We start with a nanobody, a single antibody domain, set against a mostly helical face of its target, a DUF4913 domain-containing protein from Streptomycetaceae. Every structure and binding outcome here is a computed prediction, with nothing measured at the bench.

The target: MEEVLAVHRLLAQWAGFVAGVEDGYCWCAPEYHNDMACRDGLAEVWSALPAEPAAALRPVLDRWDARFRAATVPWPGHEEDVRWWRGRIPRLLEAEPGEPLSRGWPHGWDMMPFPRPDGVRVER

The starting binder, numbered sequentially rather than by an antibody scheme: EVQLQASGGGLVQAGGSLRLSCAASRSLNRIFNMGWYRQAPGKQRELVASIIADDYTFYPDSVKGRFAISRDNAENTVYLQMNSLKPEDTAVYYCNTVQGPYGEFWGQGTQVTVSS

Predicted starting complex, target first:
Amino acid sequence: MEEVLAVHRLLAQWAGFVAGVEDGYCWCAPEYHNDMACRDGLAEVWSALPAEPAAALRPVLDRWDARFRAATVPWPGHEEDVRWWRGRIPRLLEAEPGEPLSRGWPHGWDMMPFPRPDGVRVER
Amino acid sequence: EVQLQASGGGLVQAGGSLRLSCAASRSLNRIFNMGWYRQAPGKQRELVASIIADDYTFYPDSVKGRFAISRDNAENTVYLQMNSLKPEDTAVYYCNTVQGPYGEFWGQGTQVTVSS
Repeated sequence: MEEVLAVHRLLAQWAGFVAGVEDGYCWCAPEYHNDMACRDGLAEVWSALPAEPAAALRPVLDRWDARFRAATVPWPGHEEDVRWWRGRIPRLLEAEPGEPLSRGWPHGWDMMPFPRPDGVRVER
Repeated sequence: EVQLQASGGGLVQAGGSLRLSCAASRSLNRIFNMGWYRQAPGKQRELVASIIADDYTFYPDSVKGRFAISRDNAENTVYLQMNSLKPEDTAVYYCNTVQGPYGEFWGQGTQVTVSS
């Protein structure tokens, strides 16, 4: 019971985060990193699910994972991680009109250790 | 931001039925999940029904087969149909939605009282 409730909440958090990323992520890189904690939690709790709820919820998780993959691109040079979602950058970042960019990045992303990849767009 | 309004509670005899409603301030097409919870005096709030993405519903054993959650996207409303009510179902019932990592929104409660 507790595990199923936790997964329901974490799935809802993941879905909402993914939808936000699809629309254009408007927060800083540290916040993006923190927002993904719900997906870490999903992975952690999932192994404790009883078989029936796990089988019923797997297609829901897979659908939102696929949406996240489509809304993001890989880190340049990223090594494979069990937490594959942490190796992904949003395809679309929002910035304020006229905001200067640093190595292609909007404010709050300029601490990234590489220039903005071609697959990442900034919308003003 | 989502505002939720729960209604439909009341006094009913054991074995009876009630339908609770939860109206949302924005389109249900943009709401991934909805849940119904209840809290009896001196007890912790507990989930009694949830619906995710229009198709996955979950019920704890205490209400499984008696309660049904549903969505009406045209009316912007989620329902809880409660059948075969027992005195143990007496509680304040709340609806909620979780919208991303920080967005959790609750309706005001509606009292359900089941007399023997």

All three binding loops take part. In CDR1, F32 lies against target A12, A15 and W64, and N33 against A12. In CDR2, S50 hydrogen-bonds to target H8, while I52, Y56 and F58 gather around that histidine. In CDR3, V98 rests on target A12 and Q13, P101 meets F17 and D35, and E104 forms a salt bridge with R9. Framework L47 covers target L5.

## Trial 1

We begin with F58Y+V98F. Binder F58 touches target M1, V4 and H8, and V98 touches A12 and Q13. With this pair on the binder, predicted binding is down versus the running best, our starting design. No reliable pose emerges. The added hydroxyl or the new ring may crowd the helix, but we cannot separate them.

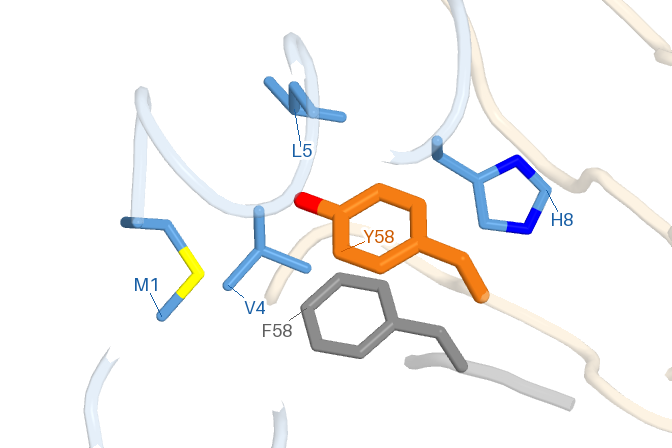
F58Y beside target M1, V4, L5 and H8, with the old side chain gray, the new one orange and target residues blue. Here and below, any dashes link polar atoms that lie close in one sampled model; the description keeps to bonds found in a majority of the models.

## Trial 2

Next is D55E+P101A. In CDR2, D55 only grazes target R63, while CDR3's P101 sits against target F17 and D35. This binder is a weaker predicted hit than the running best. Its placement is uncertain. Losing proline's ring could cost packing and loop rigidity, though the longer acid may also matter.

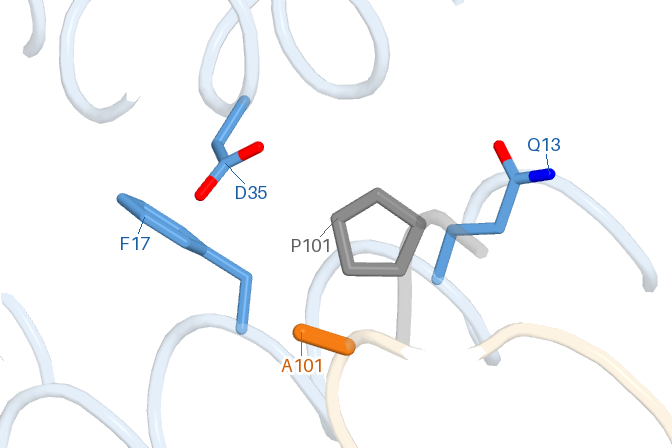
P101A, overlaid on the earlier design's pose, near target Q13, F17 and D35.

## Trial 3

Y102R replaces a CDR3 tyrosine that just brushes target D35. It likely makes the nanobody a far tighter binder than the running best, by prediction, and we carry it forward. R102 forms salt bridges with target E31 and D35, although binder F58 leaves target H8. A long, positively charged side chain plausibly suits this acidic patch much better than a neutral ring.

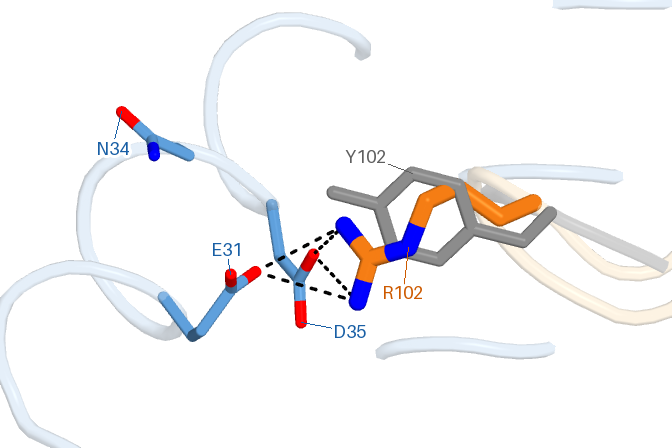
Y102R with target E31, N34 and D35.

## Trial 4

Now consider F32H+P101I. Binder F32 currently contacts target L11, A12, A15, V60 and W64, and P101 contacts F17 and D35. On this target, the prediction is a probable impairment against the running best. The binder shifts, putting H32 on target A19 and W64, and I101 on N34, D35 and C38. Binder L47 loses target L5, amid other gains and losses. Histidine may be too polar for the hydrophobic patch, or the loop may need proline's shape.

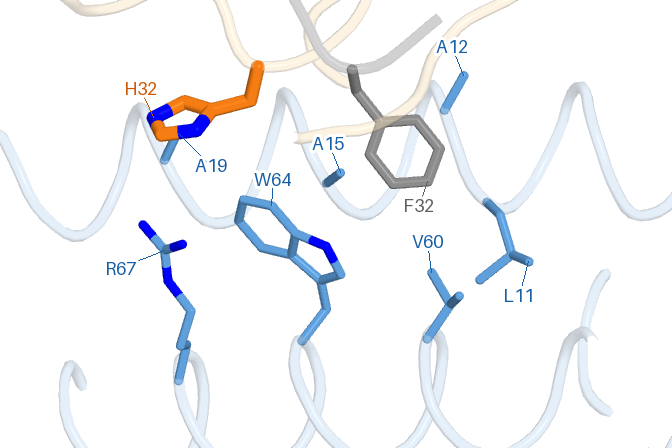
F32H among target L11, A12, A15, A19, V60 and W64.

## Trial 5

In CDR2, A53 touches target V60, and Y56 touches H8, A56 and L57. It is A53V+Y56D that we evaluate, and the result is a looser predicted binder than the running best. V53 merely skims target W64, while D56 keeps H8 and L57. Binder D54 gains a salt bridge to target R63, and binder F32 trades L11 and V60 for G16. Putting a charge against leucine could be costly, though neither mutation is isolated.

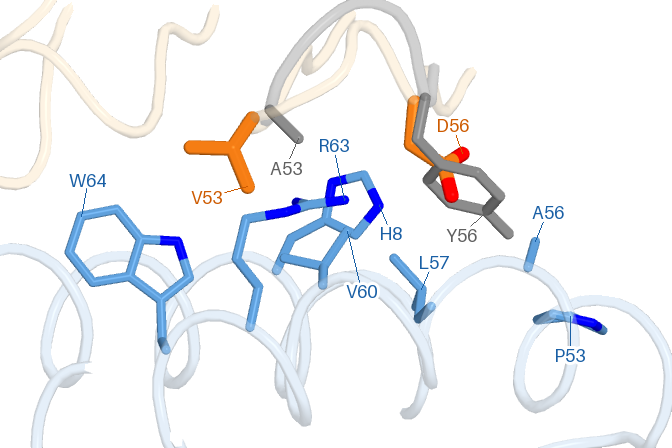
A53V+Y56D near target H8, A56, L57, V60 and W64.

## Trial 6

R102F puts a ring where the binder's arginine pairs with target E31 and D35. With it, computed binding is sharply down versus the running best. No dependable pose is found. Phenylalanine, like the original tyrosine, cannot form salt bridges, which suggests that charge is what counts here.

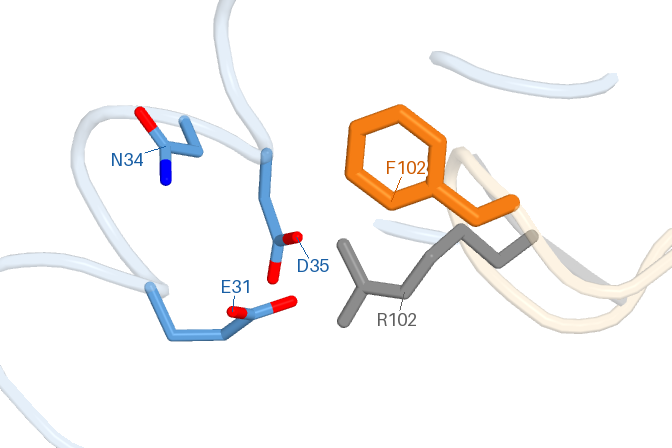
R102F beside target E31, N34 and D35.

## Trial 7

G100L adds a side chain to a CDR3 glycine that lightly touches target A12, Q13, G16 and F17. The binder with leucine is a much weaker predicted hit than the running best. It cannot be placed with confidence. Glycine probably lets the loop approach the helix too closely for leucine to fit.

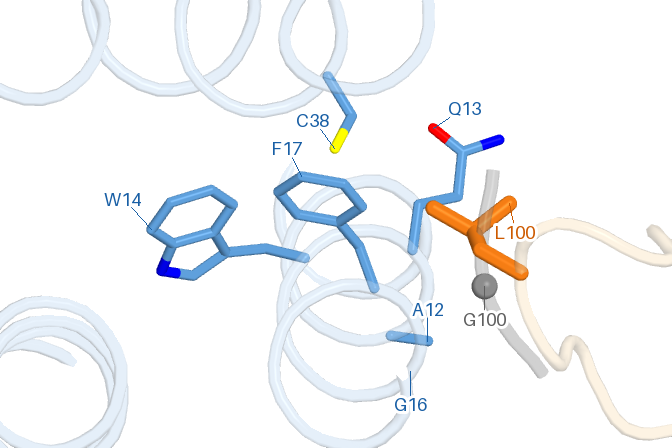
G100L, superimposed on the earlier design's pose, with target A12, Q13, G16 and F17.

## Trial 8

S50Y+I52Q changes the binder serine that hydrogen-bonds to target H8 and the isoleucine lying against H8 and L57. The pair likely makes for a looser binder than the running best, as modelled. Y50 now leans on target H8 and Q52 takes over the hydrogen bond, but binder F32 loses target L11, A12 and A15. Swapping the bulky and polar roles seems to disturb the neighbouring packing.

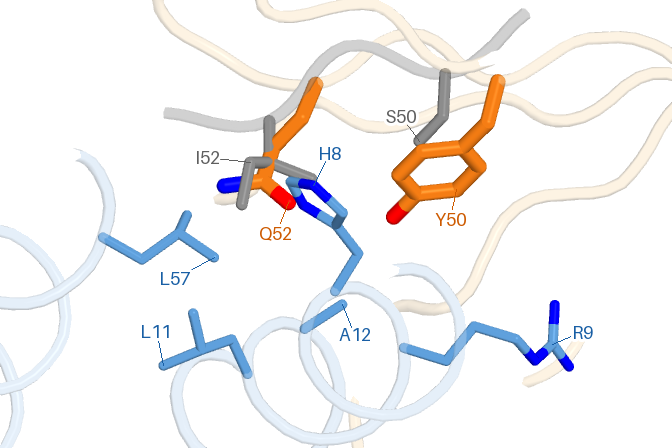
S50Y+I52Q around target H8, L11, A12 and L57.

## Trial 9

With F58L+P101S, we alter binder F58, now on target M1, V4 and L5, and P101, on F17 and D35. The prediction is a probable impairment, and a large one, against the running best. There is no trustworthy pose to inspect. Both positions lose a ring, so reduced packing or a floppier CDR3 could be responsible.

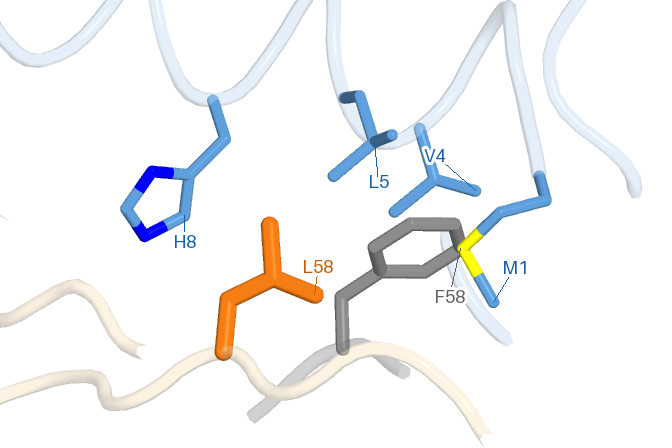
F58L with target M1, V4, L5 and H8.

## Trial 10

Binder G100 still grazes target A12, Q13, G16 and F17. This time we evaluate G100T, and the binder is expected to hold the target more loosely than the running best does. T100 makes only faint contact with target G16 and F17. Its branched side chain presumably takes up scarce room without adding useful packing.

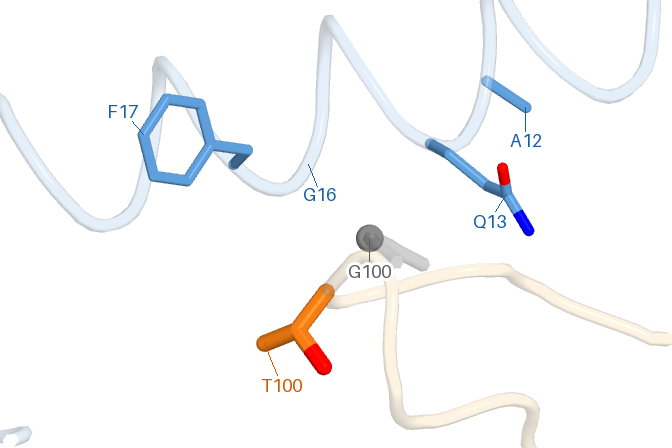
G100T facing target A12, Q13, G16 and F17.

## Trial 11

V98W+P101K changes CDR3 where valine meets target A12 and Q13, and proline meets F17 and D35. With these mutations, predicted binding is far down versus the running best. The complex has no convincing arrangement. Lysine might in principle pair with target D35, but tryptophan's bulk or the loss of proline may outweigh that.

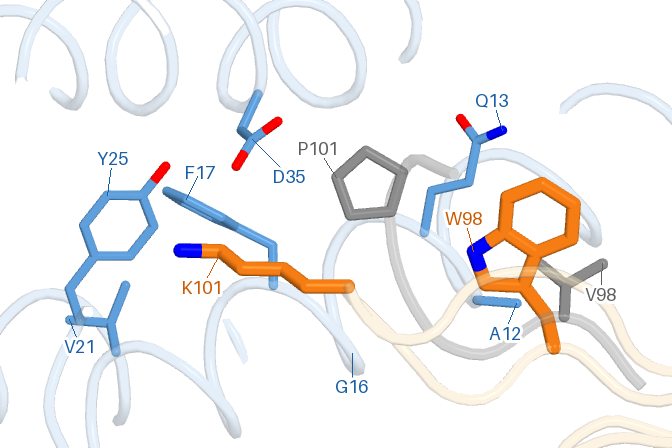
V98W+P101K, laid over the earlier design's pose, near target A12, Q13, F17 and D35.

## Trial 12

Now take D54E+V98I. In CDR2, D54 has no consistent target contact, and CDR3's V98 rests on target A12 and Q13. This binder is a stronger predicted hit than the running best, so both mutations stay. I98 keeps those contacts and reaches target R9, while E54 has no steady partner here. Isoleucine's extra carbon is a plausible explanation, but we cannot credit it alone.

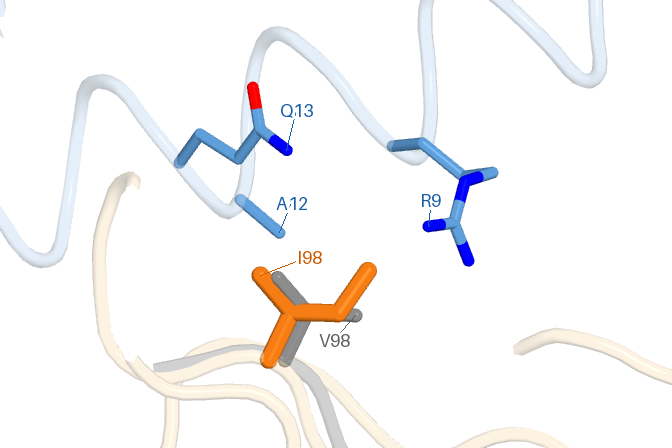
V98I against target R9, A12 and Q13.

## Trial 13

G100Q places a long, polar side chain where the binder's glycine skims target A12, Q13, G16 and F17. It likely makes the binder far looser than the running best, according to the prediction. The pose is unresolved. Since hydrophobic leucine also fares badly, size looks like a better explanation than polarity.

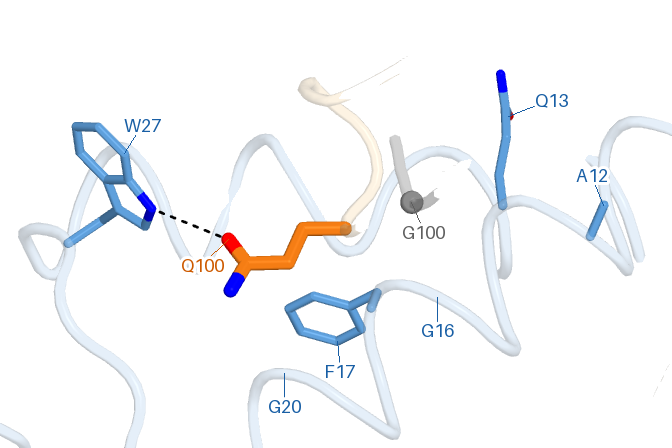
G100Q among target A12, Q13, G16, F17, G20 and W27.

## Trial 14

G100S puts serine at that same glycine, next to target A12, Q13, G16 and F17. On the target, it is computed to be a probable wash, and the running best keeps glycine. S100 lightly touches target Q13, G16 and F17. Serine appears small enough to fit in this design, while adding little.

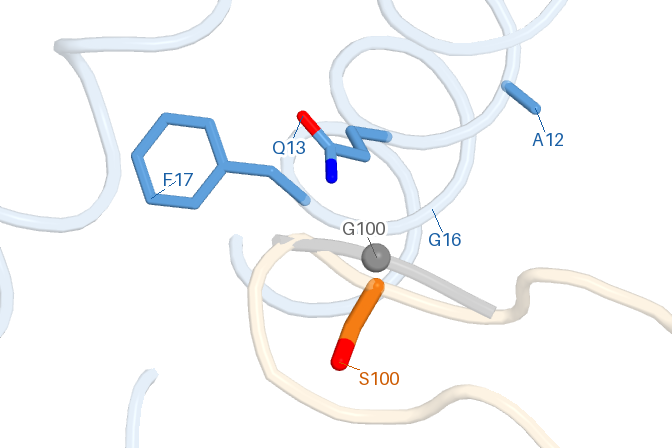
G100S beside target A12, Q13, G16 and F17.

## Trial 15

Binder I98 lies across target R9, A12 and Q13. It is I98L that we test, and the result is a looser predicted binder than the running best. L98 keeps target R9 and A12 but loses Q13, while binder F58 picks up target L5. Valine and isoleucine both branch next to the backbone and both reach Q13, so shape probably matters here.

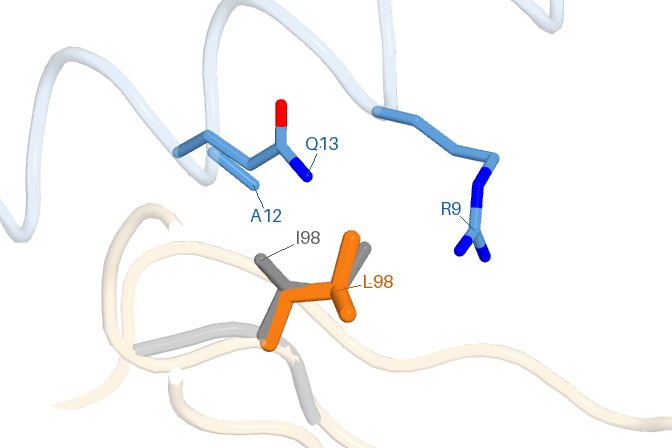
I98L with target R9, A12 and Q13.

## Trial 16

F58S+G100S changes binder F58, currently on target M1, V4 and H8, and G100, which brushes A12, Q13, G16 and F17. With both serines, predicted binding is flat versus the running best, and neither is kept. S58 only grazes target M1, V4, L5 and H8, S100 stays in light contact, and binder S50 gains packing against H8. Since G100S alone changes little, the ring at 58 seems dispensable here.

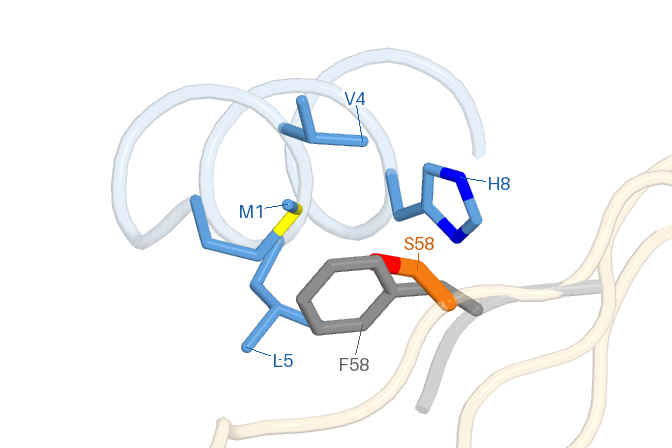
F58S near target M1, V4, L5 and H8.

## Trial 17

A53L+Y56I returns us to CDR2, where alanine touches target V60 and tyrosine touches H8, A56 and L57. The binder with this pair is a stronger computed hit than the running best, and we carry both forward. L53 sits on target V60, and I56 on L57 alone. The contacts do not explain the gain by themselves; perhaps these aliphatic side chains fit the hydrophobic surface more snugly.

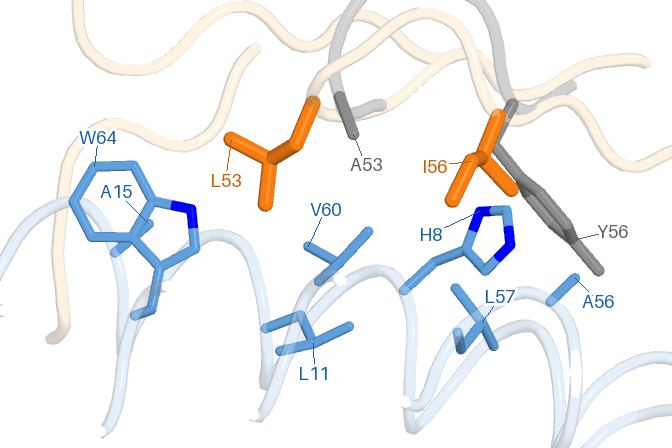
A53L+Y56I with target H8, A56, L57, V60 and W64.

## Trial 18

Next comes N29S+G100S. CDR1's N29 has no lasting target contact, and binder G100 skims target A12, Q13, G16 and F17. The prediction is a probable, large impairment against the running best. S29 finds no partner and S100 touches only lightly, while binder P101 gains target Q13 and binder I56 loses L57. These modest changes hardly explain the drop. N29 may support its loop, or serine at 100 may be less tolerable with the altered CDR2.

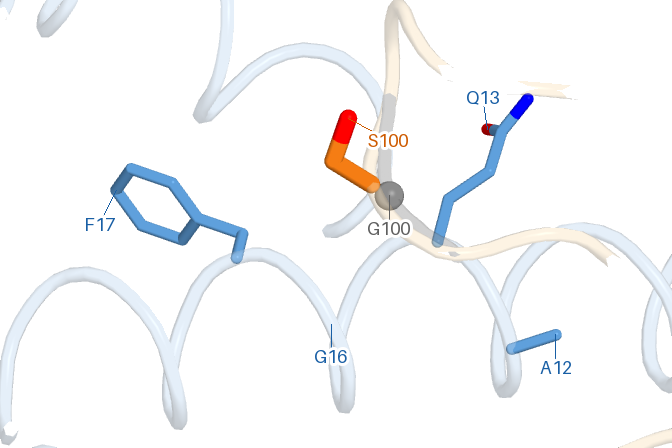
G100S alongside target A12, Q13, G16 and F17.

## Trial 19

Binder N33 rests on target A12, and G100 grazes A12, Q13, G16 and F17. We evaluate N33L+G100H, and the resulting binder is predicted to be much looser than the running best. The pose moves: L33 contacts target R9 and A12, while H100 meets Q13 and hydrogen-bonds to D35's backbone. Binder F32 gains target A19, but L53 loses V60, P101 loses F17, and R102 loses its salt bridge to D35. Accommodating the new side chains apparently displaces more valuable contacts.

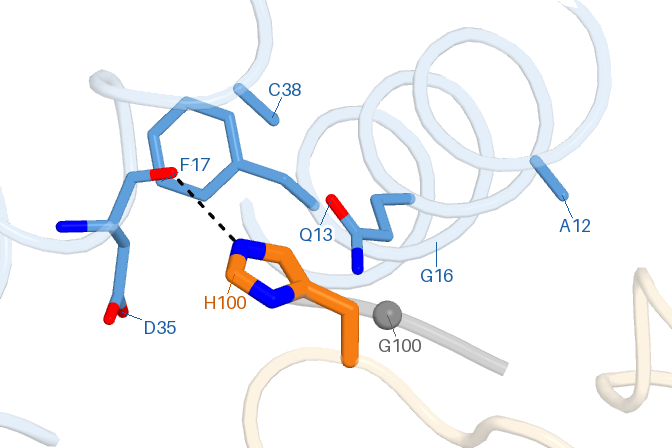
G100H among target A12, Q13, G16, F17, D35 and C38.

## The overall best

Our best design carries A53L+D54E+Y56I+V98I+Y102R and is predicted to bind far better than the start.

Its sequence: EVQLQASGGGLVQAGGSLRLSCAASRSLNRIFNMGWYRQAPGKQRELVASIILEDITFYPDSVKGRFAISRDNAENTVYLQMNSLKPEDTAVYYCNTIQGPRGEFWGQGTQVTVSS

In its confidently modelled interface, binder R102 pairs with target D35 and lies against W27, and binder E54 now forms a salt bridge with R63. CDR1 also contributes through R30, which bonds to target D23 and the backbone of A19, and I31, which covers target A15, G16 and W64.

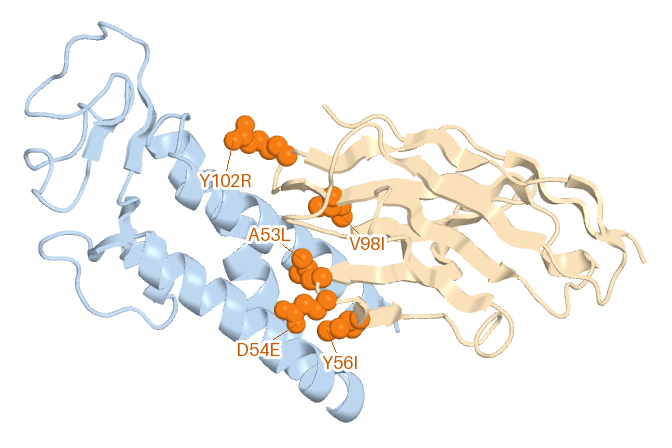
The whole final complex, with the target pale blue, the binder pale orange and side chains that differ from the start as orange spheres.

So what does this target want? Most clearly, the predictions favor arginine at binder position 102, facing the target's acidic E31 and D35. Nearby, they favor isoleucine at 98 against target R9, A12 and Q13, and glycine at 100, where serine is only sometimes tolerated. Proline at 101 looks worth keeping, although it is never changed alone.

In CDR2, they favor leucine at 53 together with isoleucine at 56, against target V60 and L57, and a small hydrogen-bonding residue at 50 beside a hydrophobic one at 52, both facing target H8. Position 58 appears less demanding. They argue against a neutral ring at 102 and anything larger than serine at 100 and, more tentatively because these mutations come in pairs, against aromatic bulk at 98 or an acid at 56.